# Pairing with a strand of a Paenibacillus universal stress protein

A methionine sits at the center of this site, on a β-strand flanked by helices and loops. Its flexible, nonpolar side chain offers a binder a surface to cover, while the neighboring backbone offers hydrogen bonds. The target is a universal stress protein from Paenibacillus, or possibly one domain of it, and the binder is a 79-residue minibinder.

Target sequence: MYGHILVPMDGSGQAERALDSAIGLAKALSPAARLSVIHVQPVIALNEPTGSMDLEGALESEDRQILAAATAKLEGTGLSFETFYVHGDPSKVICKAAKEKSADLIIMGSRGVSFISELLLGSVSHSVAQHAPCAVMLVK

Starting binder sequence: DELEEELDELEVELDFNREDNTYGIHLYLDSDGEPIKIYYYIEGLDEDVSEEEIKEDMEKVFEEAIALYRVWVKAKRAQ

Predicted complex (target, then binder):
């Protein structure tokens, strides 16, 4: 039984469609599944310790915008949900979050850039599909 | 299984990853133009996976995937 769905978000159209699909599926499950929306911000790997810190502020603003958009979609649904962000390597962080939160399913978008099979998936979705501790559904 | 007869397309692929000591069961399911891909990975292998062990895992995964796909199709058609 799938009671807890994890949805990674990066602000892309594919991620937004994945969230829409996750909402639809969660409502159709009995009992309705709860949702966790995770946004993973890459570690800031700039080697400019004396440089401007405006980049960090801009990245935090972007994180808030992505999560705010997800919250806006979820508030009208009646589903139990949470949103959060984590810094780190996206595939490792997503798989770790799924394990720690006991998610039963990860729903995320795949990239439809090419029909070459390895290139049809983004590197993050491919790695998550290979390493997740639960089922991974890729939607277009 | 009656749902299997209703699928327009079902593809199953095995993927082995020695670095993580895992193998994956990948399913593509499509009925009436409602396609999804579902990935299941099995970990914790100390030795090479036998054909019988893979068959048992596939049967379990297939049952779970079909059940999930039924809910997915229902949700998509209600929209």
């Amino acid at each position: 039984m799938y009671g807890h769905i994890l949805v990674p978000m990066d602000g892309s159209g594919q991620a937004e469609r994945a969230l829409d699909s996750a909402i639809g599926l969660a409502k159709a499950l009995s009992p309705a599944a709860r949702l966790s929306v995770i946004h993973v911000q890459p570690v800031i790997a700039l080697n400019e310790p004396t440089g401007s810190m405006d980049l960090e502020g801009a990245l935090e603003s972007e994180d808030r915008q992505i999560l705010a958009a997800a919250t806006a979609k979820l508030e009208g649904t009646g589903l139990s949900f949470e949103t959060f962000y984590v810094h780190g390597d996206p595939s490792k962080v997503i798989c770790k979050a799924a394990k720690e939160k006991s998610a039963d399913l990860i729903i995320m978008g795949s990239r439809g850039v090419s029909f070459i099979s390895e290139l049809l998936l983004g590197s993050v979705s491919h790695s998550v599909a290979q390493h997740a501790p639960c089922a991974v559904m890729l939607v277009k | 299984d009656e749902l299997e007869e209703e699928l327009d397309e079902l593809e199953v692929e095995l993927d082995f990853n020695r670095e993580d000591n895992t193998y994956g069961i990948h399913l593509y399911l499509d009925s009436d133009g409602e396609p999804i891909k579902i990935y299941y990975y099995i970990e914790g292998l100390d030795e090479d996976v036998s054909e019988e062990e893979i068959k048992e895992d596939m049967e379990k995964v297939f049952e779970e995937a079909i059940a999930l796909y039924r809910v997915w199709v229902k949700a998509k058609r209600a929209q």

All structures and binding effects here are computed estimates, with no experimental test behind them.

The methionine is target M137. At the start, the binder's third strand runs alongside it, with binder K37 and Y39 making backbone hydrogen bonds to target L138 and V136. The binder's second helix lays L68, V71 and W72 across a mostly nonpolar target patch around L25. Each mutant is compared with the parent sequence, meaning the best design up to that point.

## The paired strand and the helix beside it

The first mutant combines I to L at position 38, E to L at 64 and L to H at 68: predicted binding deteriorates sharply versus the parent sequence. Binder I38 and E64 only graze the target, whereas L68 rests against target Y2, L25 and L105. A polar histidine may suit those neighbors poorly, but the mutant has no reliable modeled placement, and the three effects cannot be separated.

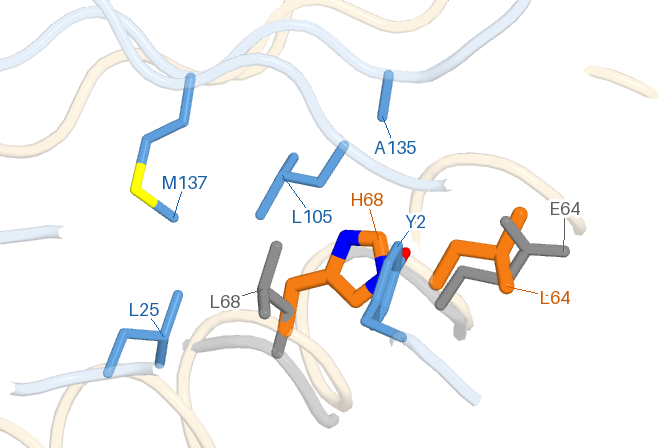
L to H at 68 and E to L at 64 are overlaid on the parent's pose near target Y2, L25 and L105, with old side chains gray, new ones orange and target residues blue. Dashes in these pictures mark polar contacts in a single prediction; a bond that most other predictions lack is treated as absent in the text.

L to Y at position 68, on its own, is likely a major setback. The contacts with target Y2, L25 and L105 give way to an uncertain complex. Tyrosine is longer and more rigid than leucine and ends in a hydroxyl, so a reasonable inference is that this spot favors leucine's compact, nonpolar shape.

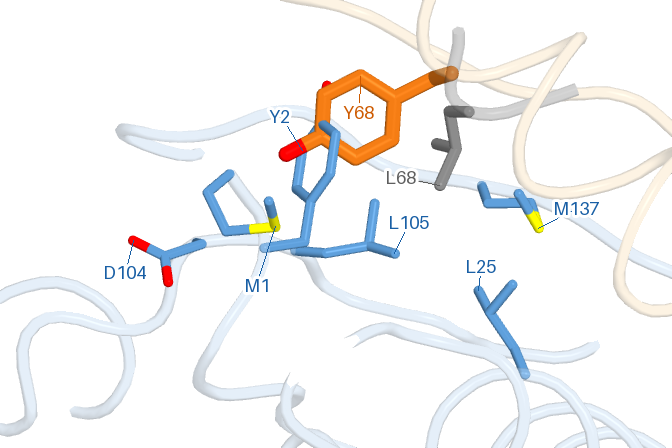
L to Y at 68 is superimposed on the parent's pose beside target Y2, L25 and L105.

With K to S at position 37, Y to R at 41 and E to L at 64, the modeled interaction loses much of its strength. In the parent, binder K37 pairs with target L138, and Y41 lies against target A129 and Q130. Serine retains the backbone groups needed for pairing, yet no convincing arrangement emerges, and no single mutation can be blamed.

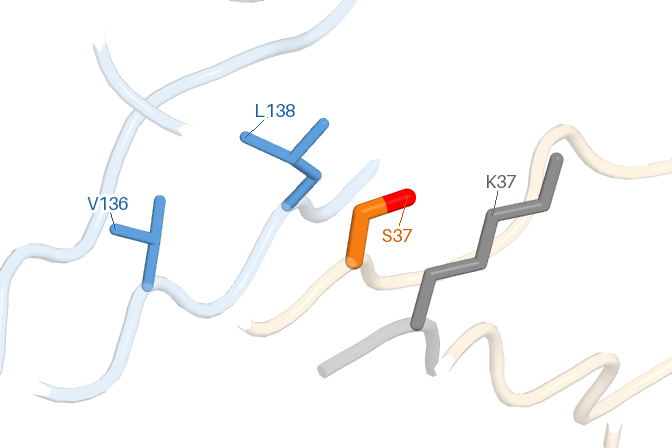
K to S at 37 is laid onto the parent's pose by target V136 and L138.

The mutant with W to M at position 72 shows a large predicted loss in affinity. Binder W72 covers target L25 and M137, while the methionine version cannot be placed with confidence. Both side chains are hydrophobic, which suggests that a broad, rigid ring supplies something a flexible chain cannot.

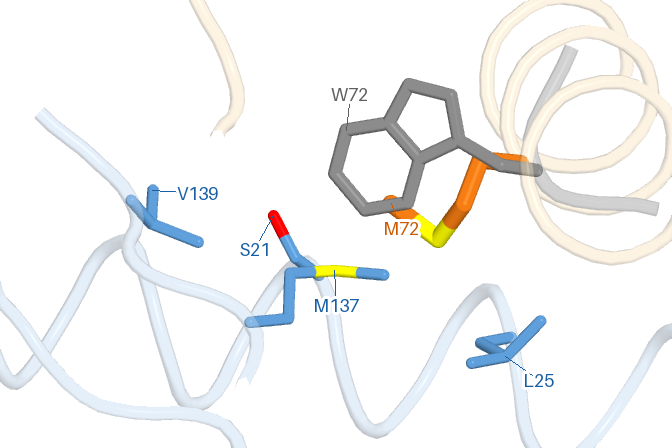
W to M at 72 is shown with target S21, L25, M137 and V139.

The binder is next changed by I to Q at position 38, and severe impairment is expected. Binder I38 merely brushes target A135 and V136, yet replacing it leaves the binding mode unresolved. An amide probably fares badly in these nonpolar surroundings, where it may shed water without finding hydrogen-bond partners.

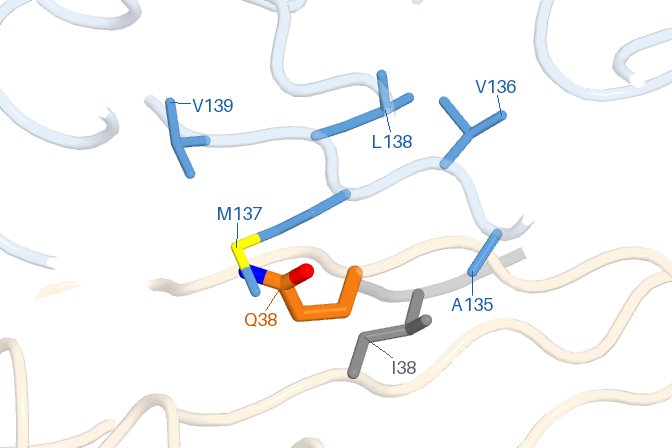
I to Q at 38 is overlaid on the parent's pose along target A135 to V139.

## The middle of the strand and the rim of the helix patch

K to N at position 37: computed binding improves, and this mutant becomes the parent sequence. The mutation trades a long, positive side chain for a short, neutral one. Both residues make the same backbone hydrogen bond with target L138, so the contacts do not explain the gain.

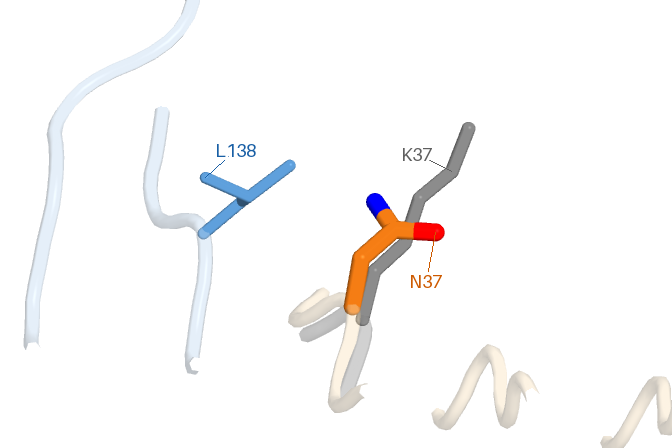
K to N at 37 appears beside target L138.

Combining I to R at position 38, Y to D at 39 and L to Y at 68 is likely a serious setback. Charges replace binder I38, near target M137, and Y39, whose ring meets target A129 and L138. No dependable complex results. Burying charge is costly, but the tyrosine at 68, already unfavorable alone, could account for the result.

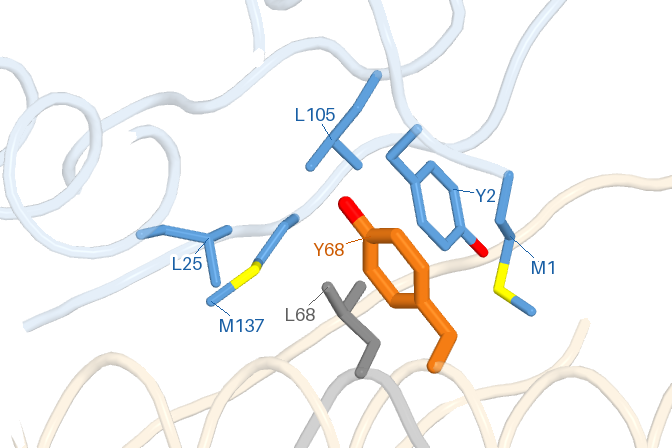
L to Y at 68 is set onto the parent's pose among target Y2, L25, L105 and M137.

With V to L at position 71, the interaction is predicted to weaken greatly. Binder V71 nestles against target L25, A28 and L29, and the leucine mutant finds no clear placement. Leucine branches one carbon farther from the backbone than valine, which may put its bulk in the wrong place.

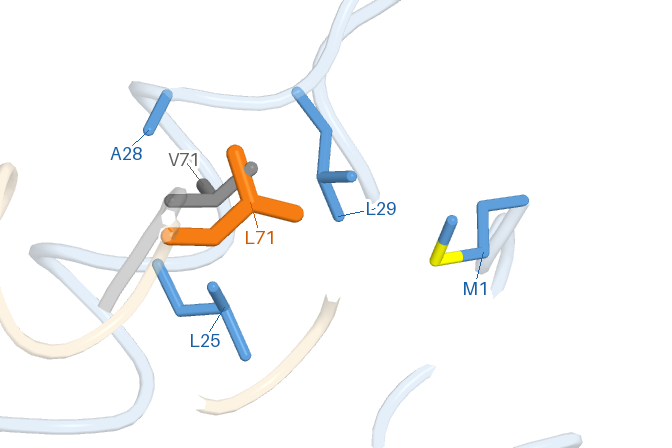
V to L at 71 is shown facing target L25, A28 and L29.

The mutant with I to L at position 38 alone shows a computed gain in affinity and becomes the parent sequence. Where isoleucine only skimmed the target strand, leucine settles against target M137. Binder Y39 also gains contact with target V136, and binder Y41 with target P133. Moving the branch outward seems to let the strands fit more closely. This mutation was also in the first mutant, a reminder that a combination can conceal a useful change.

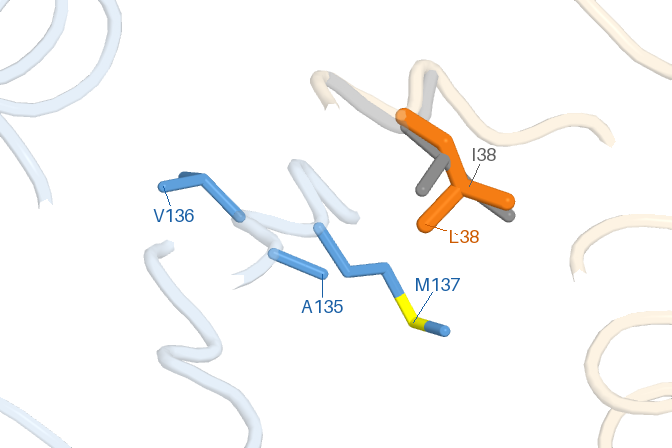
I to L at 38 is shown next to target A135, V136 and M137.

Now the binder takes Y to F at position 28, L to W at 38 and E to V at 64, and the prediction is heavy impairment. In the parent, binder Y28 lies along target V113, S114 and F115, L38 meets target M137, and E64 hydrogen bonds to target Y2. The mutant's position is uncertain. Tryptophan may crowd the strand and valine cannot make that hydrogen bond, but neither effect is isolated.

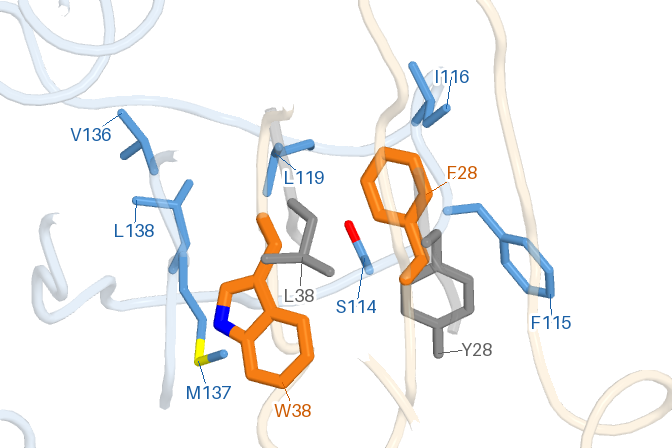
Y to F at 28 and L to W at 38 are overlaid on the parent's pose near target S114, F115 and M137.

## The flanking contacts and the ends of the strand

R to P at position 18, H to Q at 26 and P to E at 35: modeled binding deteriorates versus the parent sequence. Binder E35 gives up proline's contact with target V113 and forms a salt bridge with target K140. However, P18 loses arginine's hydrogen bonds to the backbone of target A129 and Q130, and Q26 loses histidine's contact with target I116. Binder E9 and E11 also let go of target F115 and I116. The new charge pair apparently cannot repay these losses.

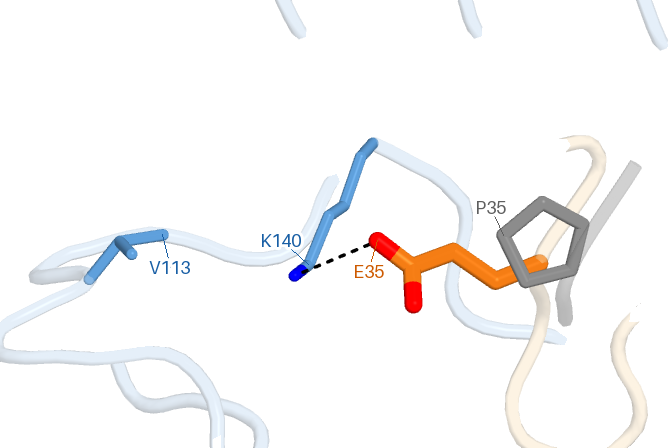
P to E at 35 is shown with target V113 and K140.

D to E at position 15 is likely a setback. Both acids, on the binder's first strand, hydrogen bond to target Q130, while binder Y41 shifts from target P133 to Q130. The extra carbon may nudge this edge of the interface, though the contacts offer no clear cause.

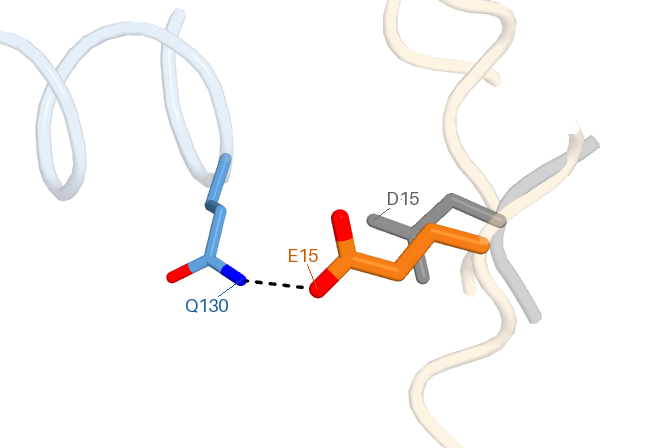
D to E at 15 appears beside target Q130.

With Y to F at position 39, Y to P at 41 and W to F at 72, the modeled interaction gains strength, and all three are carried into the parent sequence. Binder F39 keeps tyrosine's contacts with target A129, V136 and L138, along with the backbone pairing, so the hydroxyl looks dispensable. P41 still touches target C134 but gives up the contact and hydrogen bond with target P133. F72 stays on target M137 and V139 while releasing S21 and L25, and binder K76 gains a hydrogen bond to target S21. Smaller side chains may allow closer seating, but the credit belongs to the set.

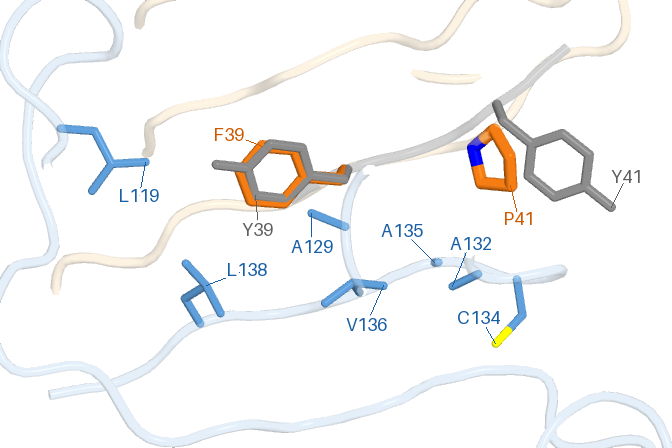
Y to F at 39 and Y to P at 41 are shown with target A129, C134, V136 and L138.

The mutant with P to D at position 35, N to K at 37 and P to Y at 41 shows a predicted loss in affinity. Binder D35 leaves target V113 for F115 and a salt bridge with K140. In this parent, N37 hydrogen bonds to the backbone of target S114 and touches L119 and L138; lysine keeps the strand pairing but turns to target F115 instead. Y41 loses proline's contact with target C134 and only grazes Q130. Binder E9 and E11 again lose contacts with target F115 and I116, suggesting that this flank is easily disturbed.

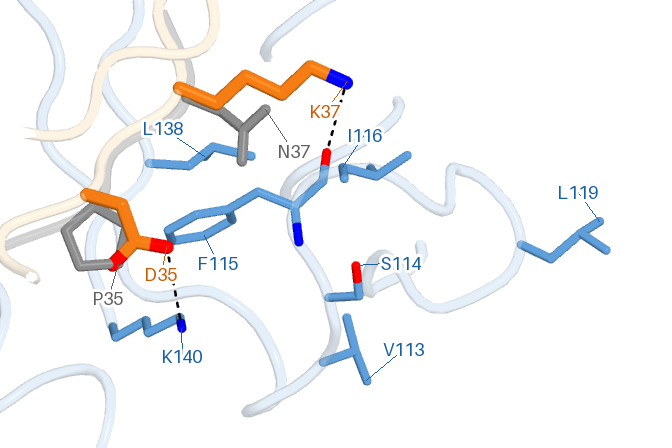
N to K at 37 and P to D at 35 are shown among target V113, S114, F115, L138 and K140.

The binder is changed by D to M at position 20, with no net effect expected, so the parent sequence stays. By now, loop residue D20 has only glancing contact with target H131. Methionine lies against that histidine, but an added contact at the periphery seems to be worth little.

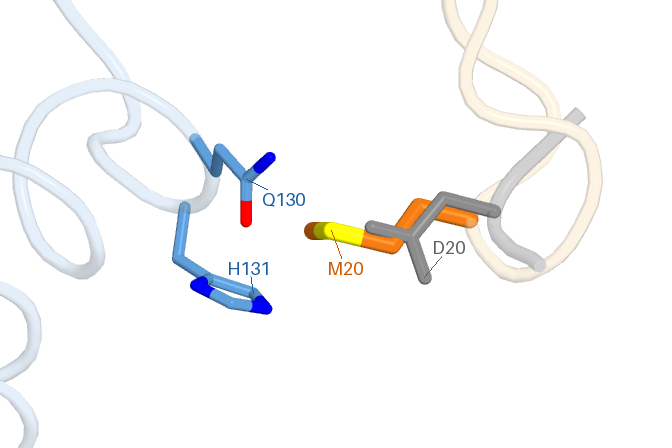
D to M at 20 is shown near target Q130 and H131.

## The hydrophobic patch and its neighboring strands

Y to K at position 28, N to S at 37 and L to Y at 68: predicted binding falls far below that of the parent sequence. The mutations remove the ring beside target V113 to F115, the asparagine that reaches target S114, and the leucine that now also touches target M137. The complex is poorly defined, as in every mutant with tyrosine at 68, so this says little about the other two mutations.

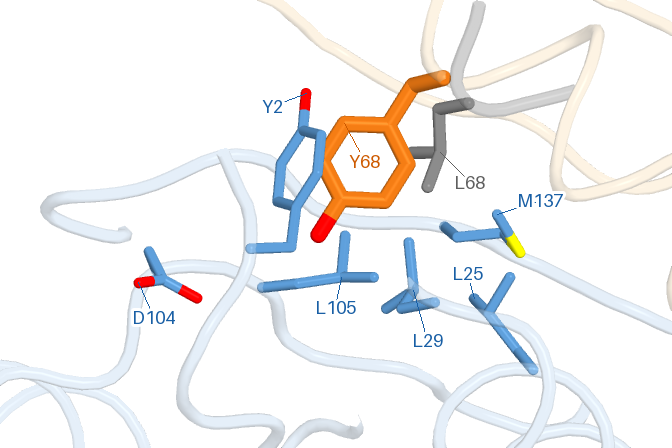
L to Y at 68 is superimposed on the parent's pose near target Y2, L25, L105 and M137.

Together, H to F at position 26, P to Y at 35 and L to M at 68 are likely a major setback. The original residues touch target I116, V113 and the L25 patch, respectively, and the mutant has no trustworthy placement. The larger rings could crowd the flank, or methionine could fit less well than leucine.

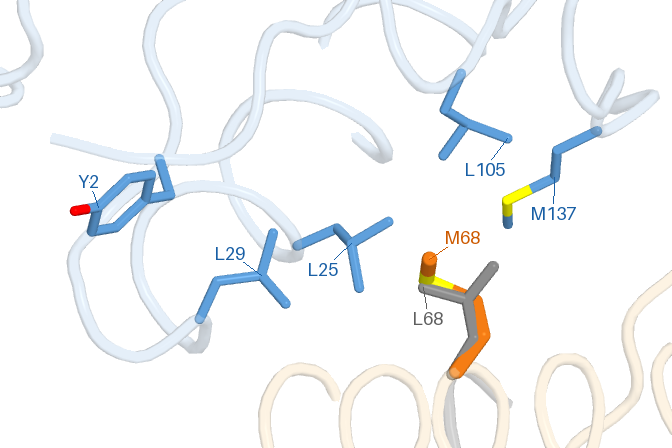
L to M at 68 is shown with target Y2, L25, L105 and M137.

With N to F at position 17, I to Y at 36 and E to D at 64, the computed interaction loses much of its strength. Binder N17 is only marginally in contact with target Q130, but I36 presses on target M137 and E64 hydrogen bonds to target Y2. Tyrosine may be too bulky and aspartate too short, though without a reliable complex these remain guesses.

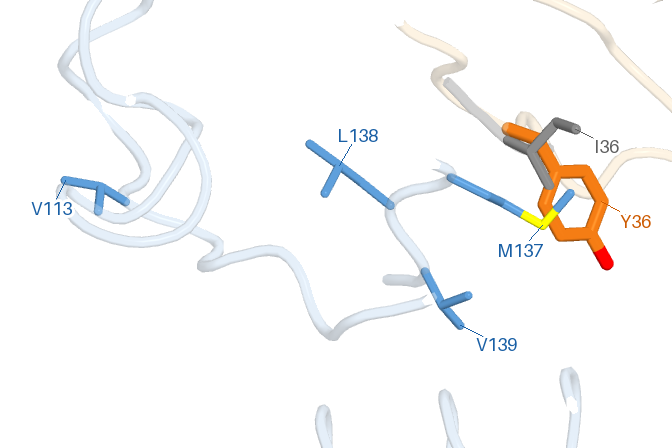
I to Y at 36 is shown beside target V113, M137 and V139.

The mutant with V to I at position 71 shows essentially no predicted change in affinity, and the parent sequence is kept. Isoleucine touches the same target L25, A28 and L29. Like valine, and unlike leucine, it branches at the first side-chain carbon, so shape appears to matter more here than size.

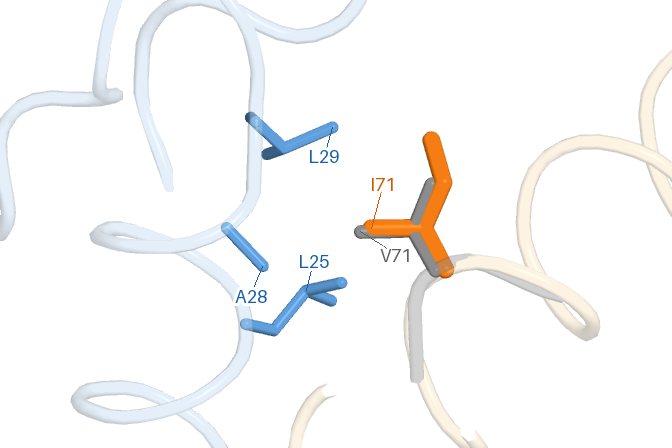
V to I at 71 is shown facing target L25, A28 and L29.

## What the site asks of a binder

The best design carries K to N at position 37, I to L at 38, Y to F at 39, Y to P at 41 and W to F at 72. Its interface is modeled with confidence, and it is predicted to bind far better than the starting design.

Final binder sequence: DELEEELDELEVELDFNREDNTYGIHLYLDSDGEPINLFYPIEGLDEDVSEEEIKEDMEKVFEEAIALYRVFVKAKRAQ

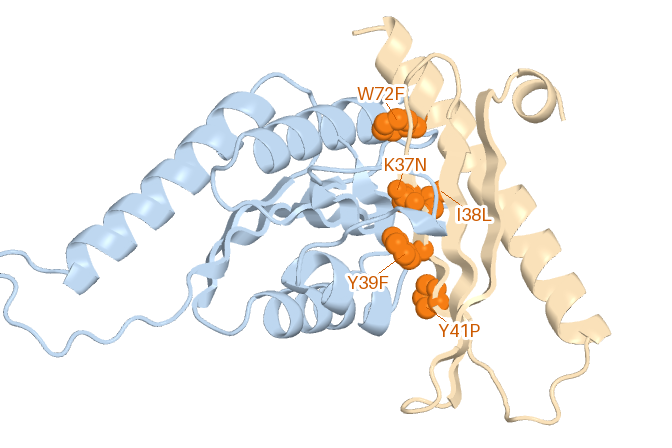
The final complex has the target in pale blue, the binder in pale orange and the side chains that differ from the start as orange spheres.

The predictions favor a binder strand that pairs with target V136 and L138, with asparagine at 37, leucine at 38 and an aromatic ring at 39. Proline at 41 belongs to the favored set, though it is never tried alone. Binder I36, L38, L68 and F72 surround target M137 with nonpolar side chains. On the helix, the models favor leucine at 68, valine or isoleucine at 71 and an aromatic residue at 72.

Around this core, the best model has binder E64 and Y40 hydrogen bonding to target Y2. Binder E9, E11, E13, H26, Y28 and P35 hold the target segment from V113 to I116, although their individual contributions are untested.

The predictions argue against glutamine at 38, tyrosine at 68, leucine at 71, methionine at 72 and, less strongly, glutamate at 15. They also disfavor combinations that gain a salt bridge to target K140 while loosening the hold on target F115 and I116. Even among hydrophobic residues, the shape of the side chain appears to decide the fit.